# Reading a minibinder's interface with a VapC toxin

The target is a type II toxin-antitoxin system VapC family toxin from Novosphingobium naphthalenivorans: EEQLFLSVVSLAELRHGIERLDDGGRKAALDVWLTEQLAPRFEERLLLVDPGTADQWGRVVARTQSAGRPMGAMDAFLAAHALQHQLTLVTRNVSDFEAAGVRLFNPWTEGKQS

The starting binder has 69 residues: MLALLFKDPDEDGDEAYSEEFAEIAIAAFELDDDGSEEDRKAFKRLLRKLIKQGKIPLNDAFAKFLSED

Folding the sequences together gives this model.
């Protein structure tokens, strides 16, 4: 419940994904869900980019570049939020984040093995 | 990309799979068309388990998602 947080970067990516859909009922339903349900529900659990985020971002980018695993800027913000707030990053793409030094959880595969 | 951030407690191994997580995961499947069929099936199995255990309430959106193949 209150253990889940949403990065403002994830909101941006959700809006981008919705805007790429063809016009129709699916796109309209997701648009309503995003604006009327998700964003308001996470209002107090939405992580914004602030100076602490920027500090972690620089550290993450340097770390992953040094490891030969450069990370895209948006992914680096997700990792930065996780480090800043001592949270676990929940993603299907754990390999993209392995060099970032964040705790990772892939719920799709973890659910199978439990 | 579509990522959530979870505060770290291990009280129940399954608490990461809250109603809010399930709702967002379903939306993510609707936005991502690239052959995540195995992940979709695994998530359906997990969601059914969590509902049976009473950890997540069944609602119309979850029922619709579970009935789709």

The binder's opening loop lies along the target, pairing backbone to backbone with target Q3, F5, T88 and V90. Its first helix covers a largely hydrophobic surface including target W33, L38 and W108, while its acidic residues meet target arginines.

All structures here are predicted, and every binding outcome is computed from them, not measured. Each variant is compared with the template, the best design so far.

## M1S/E15A

Might the M1S/E15A variant be expected to bind the target more poorly?

Result: No; it should bind better, and it becomes the template. Binder M1 only grazes target E13, D75 and L78, whereas serine hydrogen-bonds to target N93. Binder position 15 gives up a faint contact with target Q3. The new bond may help, but the two replacements are not tested separately.

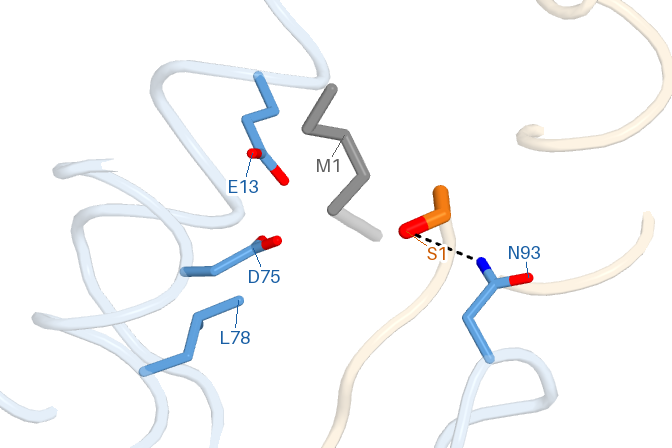
M1S beside target E13, D75, L78 and N93, with the old side chain gray, the new one orange and target residues blue. Throughout, dashed lines are the polar contacts of just the one model drawn; the description keeps to bonds found in a majority of the models.

## A27L/L46Y

Would A27L/L46Y be a stronger or a weaker candidate for binding?

Result: Weaker, the prediction says. In the first helix, binder L27 reaches target L14 and L30 as well as W33; in the second, Y46 meets target E110. However, binder I24 loses target W33, so the added bulk may displace a useful neighbor.

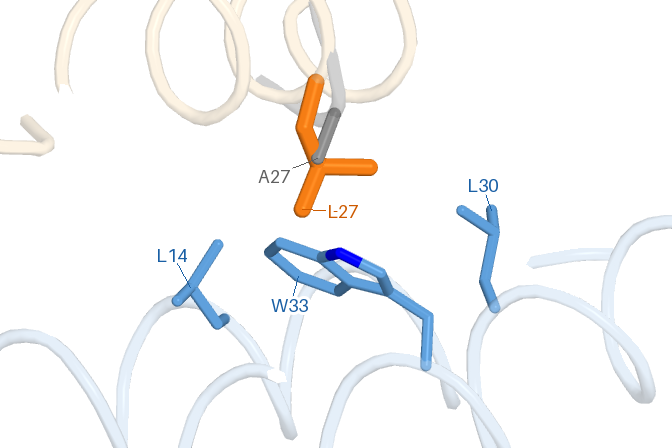
A27L with target L14, L30 and W33.

## A3I/F21L

What is your verdict on A3I/F21L: a help, a hindrance, or neither?

Result: A predicted hindrance. Binder I3 extends beyond target L78 to L89, T91 and F97. Binder L21 keeps target P107 but loses W108, which the phenylalanine reached. Losing that aromatic pairing is a plausible cost, though either replacement could be responsible.

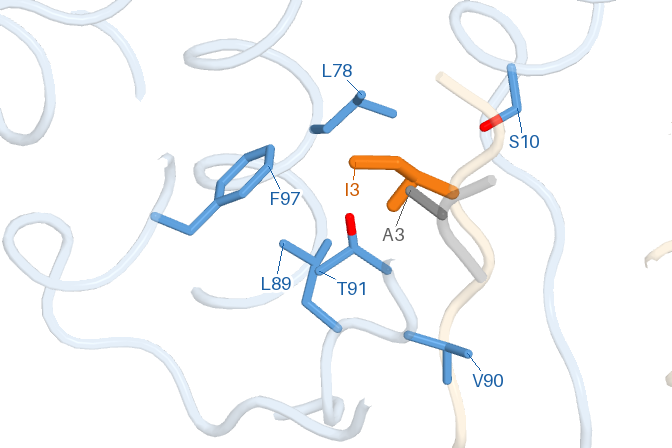
A3I with target S10, L78, L89, T91 and F97.

## L2V/F6V

After L2V/F6V, does the binder bind more or less avidly?

Result: More avidly, by prediction, and this is the new template. Binder V2 settles against target L14, where the leucine made only glancing contacts elsewhere. Binder V6 trades target Q3 for V90 and keeps its backbone bond to T88. Valine favors extended backbones, which may suit this stretch.

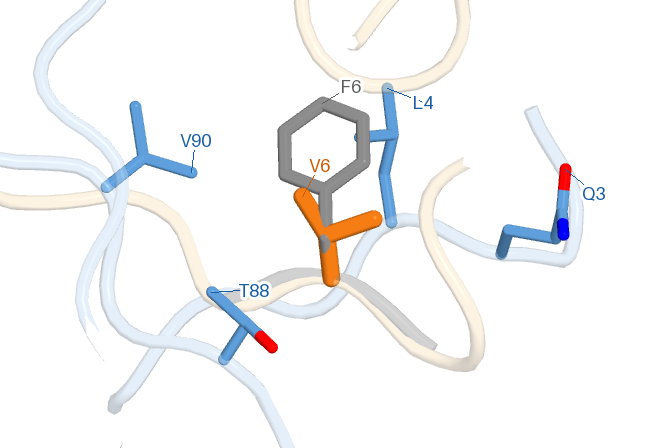
F6V with target Q3, L4, T88 and V90.

## L4K/S18E

Before L4K/S18E goes on the order sheet, does it hurt binding?

Result: Yes, predicted binding suffers badly. Binder residue 4 leaves target F42 and its backbone partner V90, the lysine forms a salt bridge with target D75, and the pose shifts. Binder E18 finds no lasting partner. The new bridge seems poor compensation for a hydrophobic anchor.

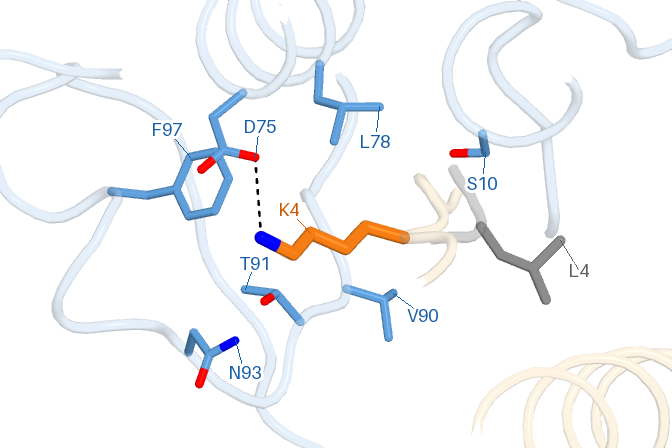
L4K with target S10, D75, L78 and V90, the old binder overlaid on the new pose.

## D33Q/D34E

Might D33Q/D34E be expected to bind more poorly?

Result: No; binding should be similar, so the template stays. Neither binder aspartate holds the target steadily. In this loop, Q33 now brushes target E13 and G17, and E34 forms a salt bridge with target R92. An extra salt bridge need not improve a design.

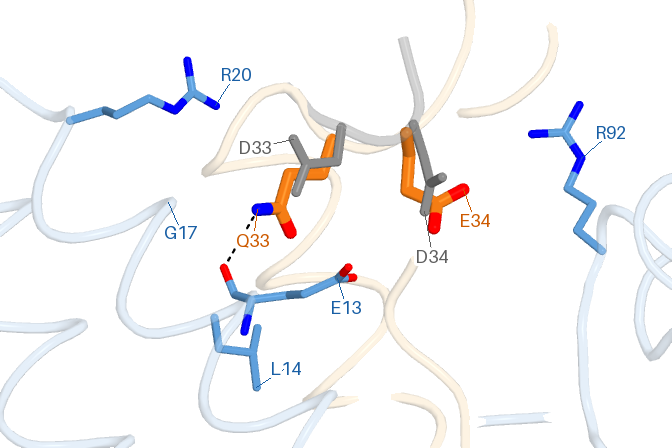
D33Q/D34E with target E13, G17 and R92.

## E23K

Would E23K be a stronger or a weaker candidate?

Result: Weaker, in the model. Binder E23, in the first helix, forms a salt bridge with target R41. Lysine instead lies against target W33 and hydrogen-bonds to Q37. This lone replacement suggests that a negative charge suits the spot beside the arginine.

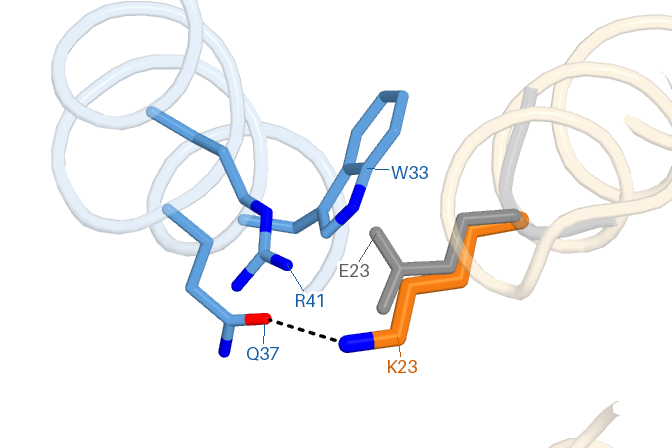
E23K with target W33, Q37 and R41.

## A16S

Is A16S a help, a hindrance, or neither?

Result: A computed hindrance. Binder A16 nestles against target V90 and F105; serine abandons them for a hydrogen bond to target E2. Neighboring binder Y17 also loses its bond to the backbone of target P107. Even a small hydroxyl seems unwelcome on this nonpolar patch.

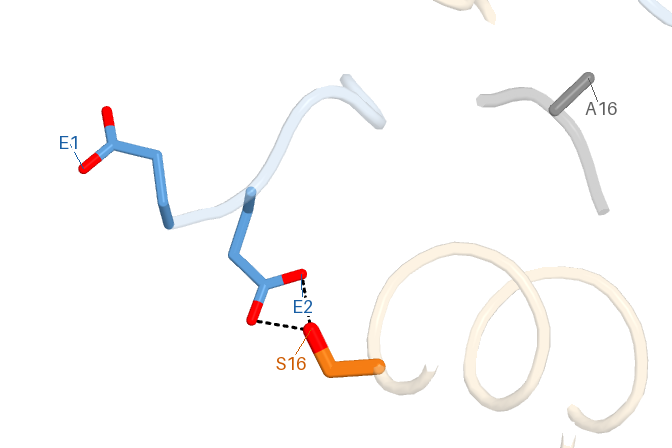
A16S with target E1 and E2, the old binder overlaid on the new pose.

## K7R/A25Q

After K7R/A25Q, is binding more or less avid?

Result: More avid, the model suggests, and the variant becomes the template. Binder R7 retains the backbone pairing with target Q3 and the contact with L87, and adds F5. Binder Q25 rests on target W108, which alanine hardly reached. Both longer side chains cover aromatic surface, and either may contribute.

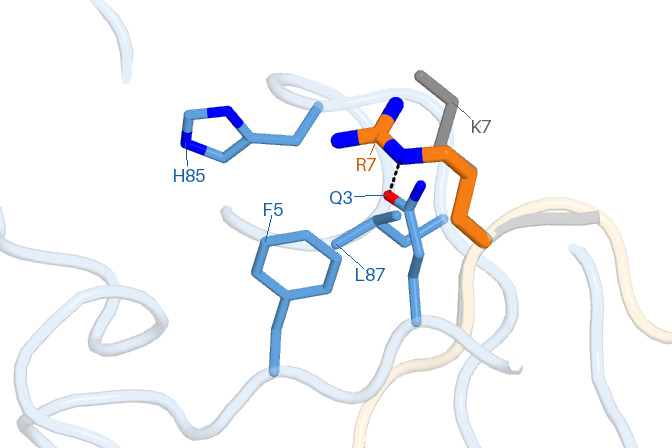
K7R with target Q3, F5, H85 and L87.

## D14E

Before we order D14E, does it hurt binding?

Result: No, it is predicted to help, and it joins the template. Neither acid at this binder loop position touches the target consistently. Elsewhere, binder E11 gains a salt bridge with target R103, and binder V2 meets target E13. The effect may be indirect; local contacts do not explain it.

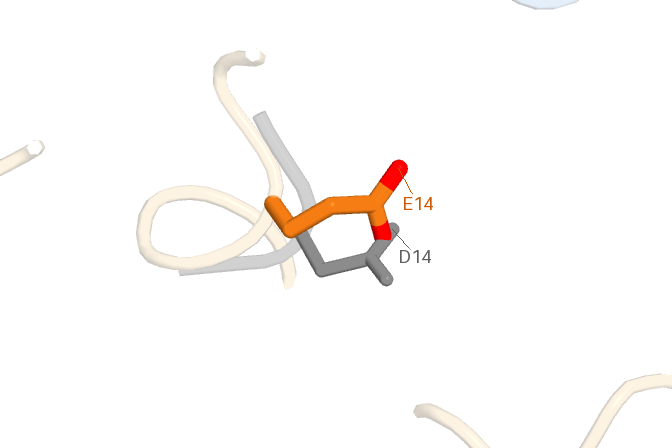
D14E, with no target residue near enough to draw.

## L4A/G13H

Might L4A/G13H be expected to bind more poorly?

Result: Yes, much poorer binding is expected. Binder A4 keeps the backbone bond to target V90 but no longer reaches F42, while binder H13 leans on target F105. Both variants that remove binder L4 lose that F42 contact and fare badly, which implicates the leucine, although each carries a second replacement.

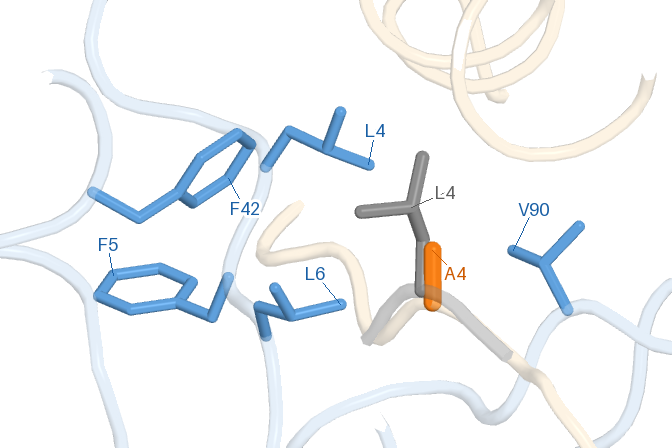
L4A with target L4, F42 and V90.

## E11R/A15V

Would E11R/A15V be a stronger or a weaker candidate?

Result: Weaker, as modelled. Reversing the charge at binder position 11 removes the salt bridge with target R103, and the arginine finds no stable partner. Binder V15 sits more firmly against target Q3 and L4, apparently without making up the loss.

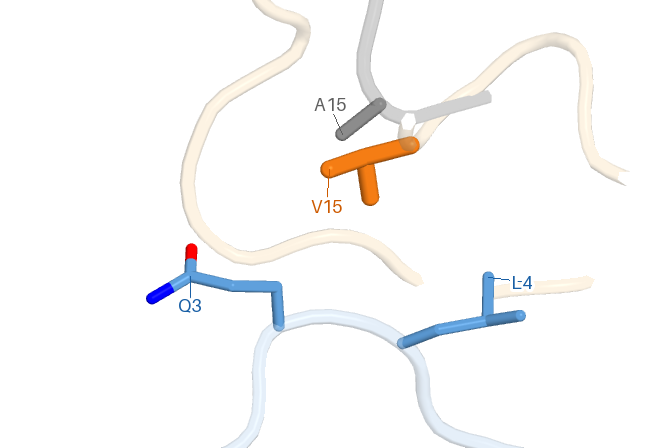
A15V with target Q3 and L4.

## V6M/E23L

Your verdict on V6M/E23L: help, hindrance, or neither?

Result: A large predicted hindrance. Binder M6 keeps its backbone bond to target T88 and spreads toward target L4 and F105. Binder L23 still touches target W33 but can neither hydrogen-bond to it nor pair with R41. That loss echoes E23K, though the methionine may share the blame.

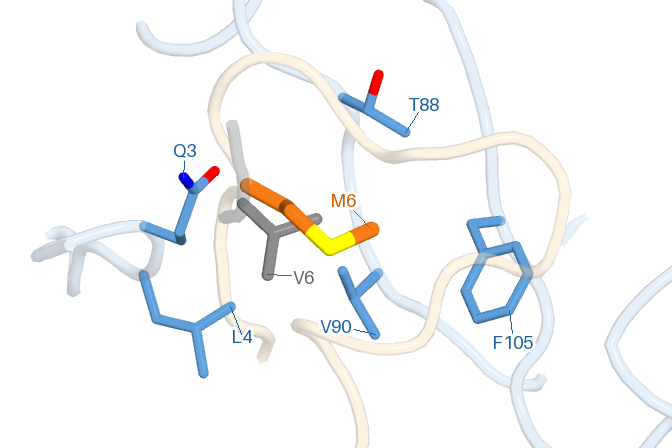
V6M with target L4, T88, V90 and F105.

## L31V/E68S

After L31V/E68S, is binding more or less avid?

Result: Neither; predicted binding looks unchanged, and the template stays. At the end of the first helix, binder V31 keeps target G17 and I18 but loses L21 and L30. Binder position 68 has no regular contact either way. The leucine's extra reach appears dispensable.

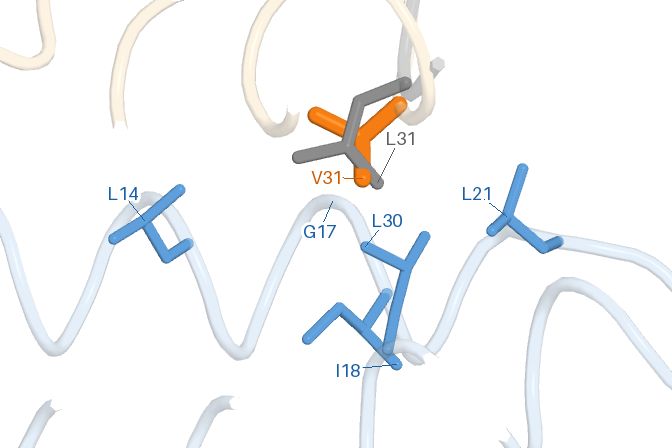
L31V with target G17, I18, L21 and L30.

## E23L/F43Y

Before we order E23L/F43Y, does it hurt binding?

Result: Yes, computed binding suffers greatly. Binder Y43 contacts target W108, as the phenylalanine does. Binder L23 again loses target R41 and now scarcely meets W33. Every variant lacking E23 has fared worse, pointing to the glutamate's charge and hydrogen bonding as the likely reason.

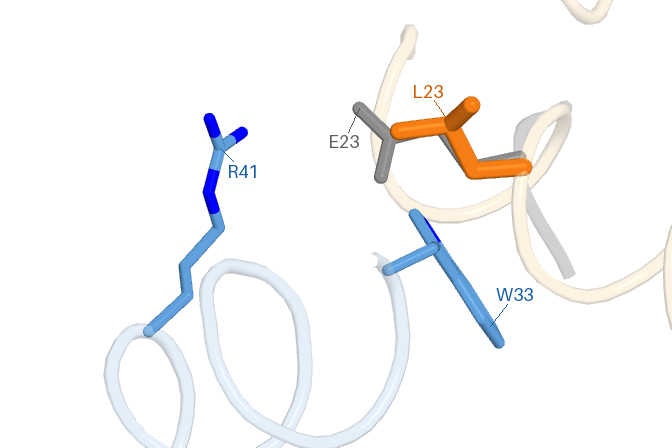
E23L with target W33 and R41.

## S1I

Might S1I be expected to bind more poorly?

Result: Yes, far poorer binding is expected. In this template, binder S1 hydrogen-bonds to target D75 and, through its backbone, to E13. Isoleucine loses both and moves to target R92 and W108, while binder L4 loses target F42. A small polar residue seems to hold the chain's tip in place.

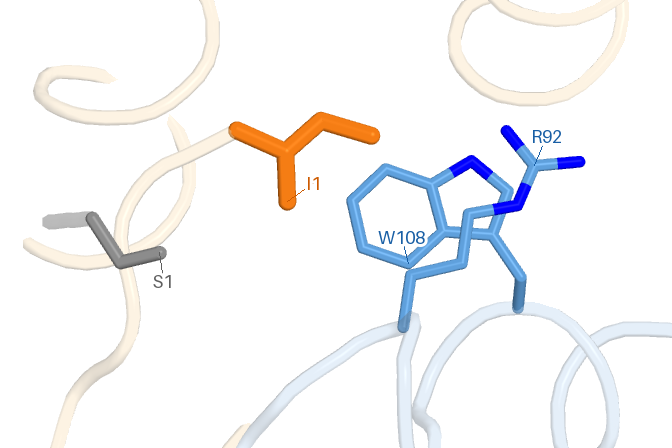
S1I with target R92 and W108, the old binder overlaid on the new pose.

## V2I/L31V

Would V2I/L31V be a stronger or a weaker candidate?

Result: Neither; it is predicted to be about equivalent, and is not kept. Binder I2 meets target E13 and L14 just as valine does, and binder V31 again loses target L21 and L30. Both positions seem to tolerate these modest hydrophobic exchanges.

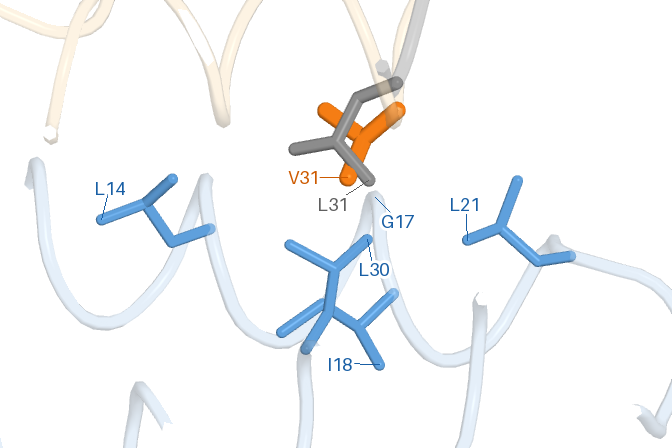
L31V with target G17, I18, L21 and L30.

## A3L/L5Y

Is A3L/L5Y a help, a hindrance, or neither?

Result: A hindrance, by prediction. Binder L3 reaches target L78, L89, T91 and F97 but loses its backbone bond to S10. Binder Y5 keeps the leucine's partners, adds others including target H81, and hydrogen-bonds to target L78's backbone. Yet binder S1 loses its hydrogen bonds, so the bulk may unseat the chain's tip.

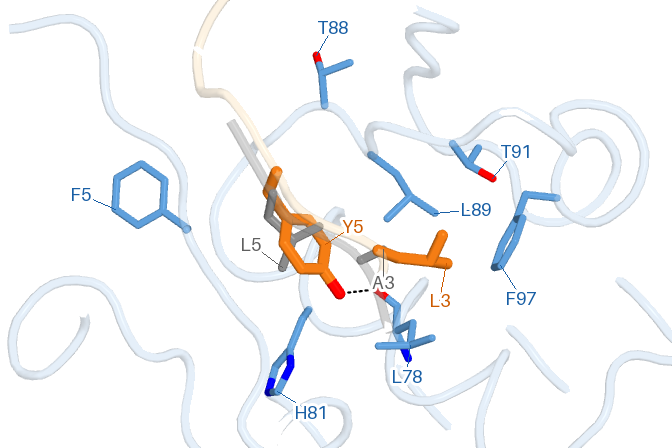
A3L/L5Y with target F5, L78, H81, L89 and F97.

## E30F

After E30F, is binding more or less avid?

Result: Less avid, the model indicates. Binder E30, late in the first helix, lies against target R26 and L30; phenylalanine keeps only R26. An acid may suit the nearby arginine better, although no salt bridge is modelled between them.

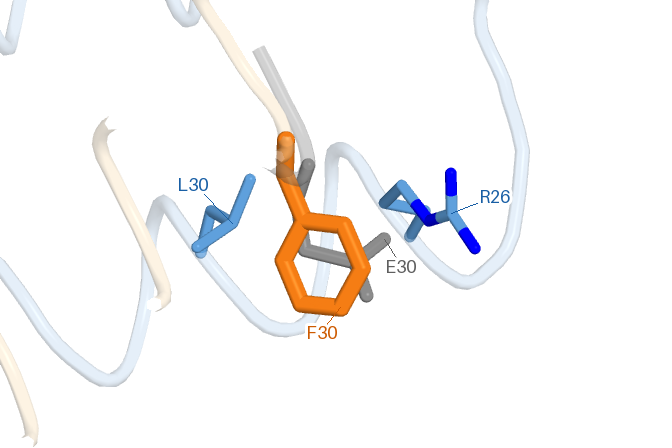
E30F with target R26 and L30.

## What this target wants

The best design carries M1S/E15A/L2V/F6V/K7R/D14E/A25Q. It has a confidently modelled interface and is predicted to bind far better than the starting design.

Its sequence is: SVALLVRDPDEDGEAAYSEEFAEIQIAAFELDDDGSEEDRKAFKRLLRKLIKQGKIPLNDAFAKFLSED

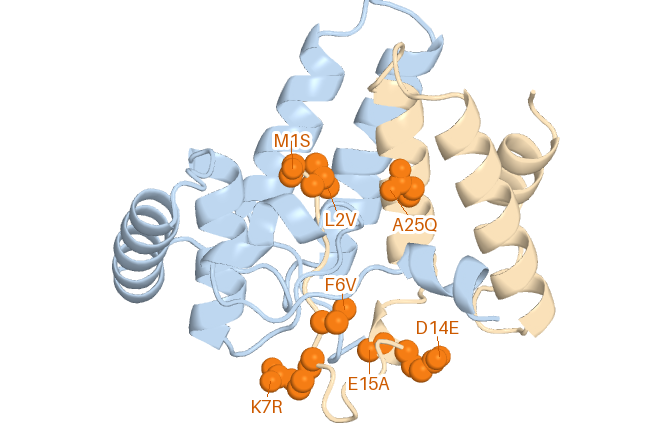
The final complex, with the target pale blue, the binder pale orange and side chains that differ from the start as orange spheres.

The predictions favor an extended opening segment that pairs with the target's backbone. It begins with a small polar S1 near target E13 and D75, followed by compact hydrophobic residues: valine or isoleucine at binder position 2, alanine at 3, leucine at 4 against target F42, leucine at 5 and valine at 6. Binder R7 covers target F5 and L87, and A16 stays small and nonpolar against target V90 and F105.

Along the helices, they favor keeping binder F21, Q25 and F43 around target W108, and I24 and a small A27 against target W33. Acids belong near the target's arginines, most clearly binder E23 at R41, and probably E11 at R103 and E30 near R26. Binder position 31 accepts leucine or valine.

The predictions discourage removing those acids, putting a bulky hydrophobic residue at position 1, shrinking or charging position 4, and making position 16 polar. Variants with larger residues at 3, 5 or 27 also fare worse despite added contacts, though each includes another replacement. Position 14 favors glutamate over aspartate without steadily touching the target, so contacts alone are an incomplete guide.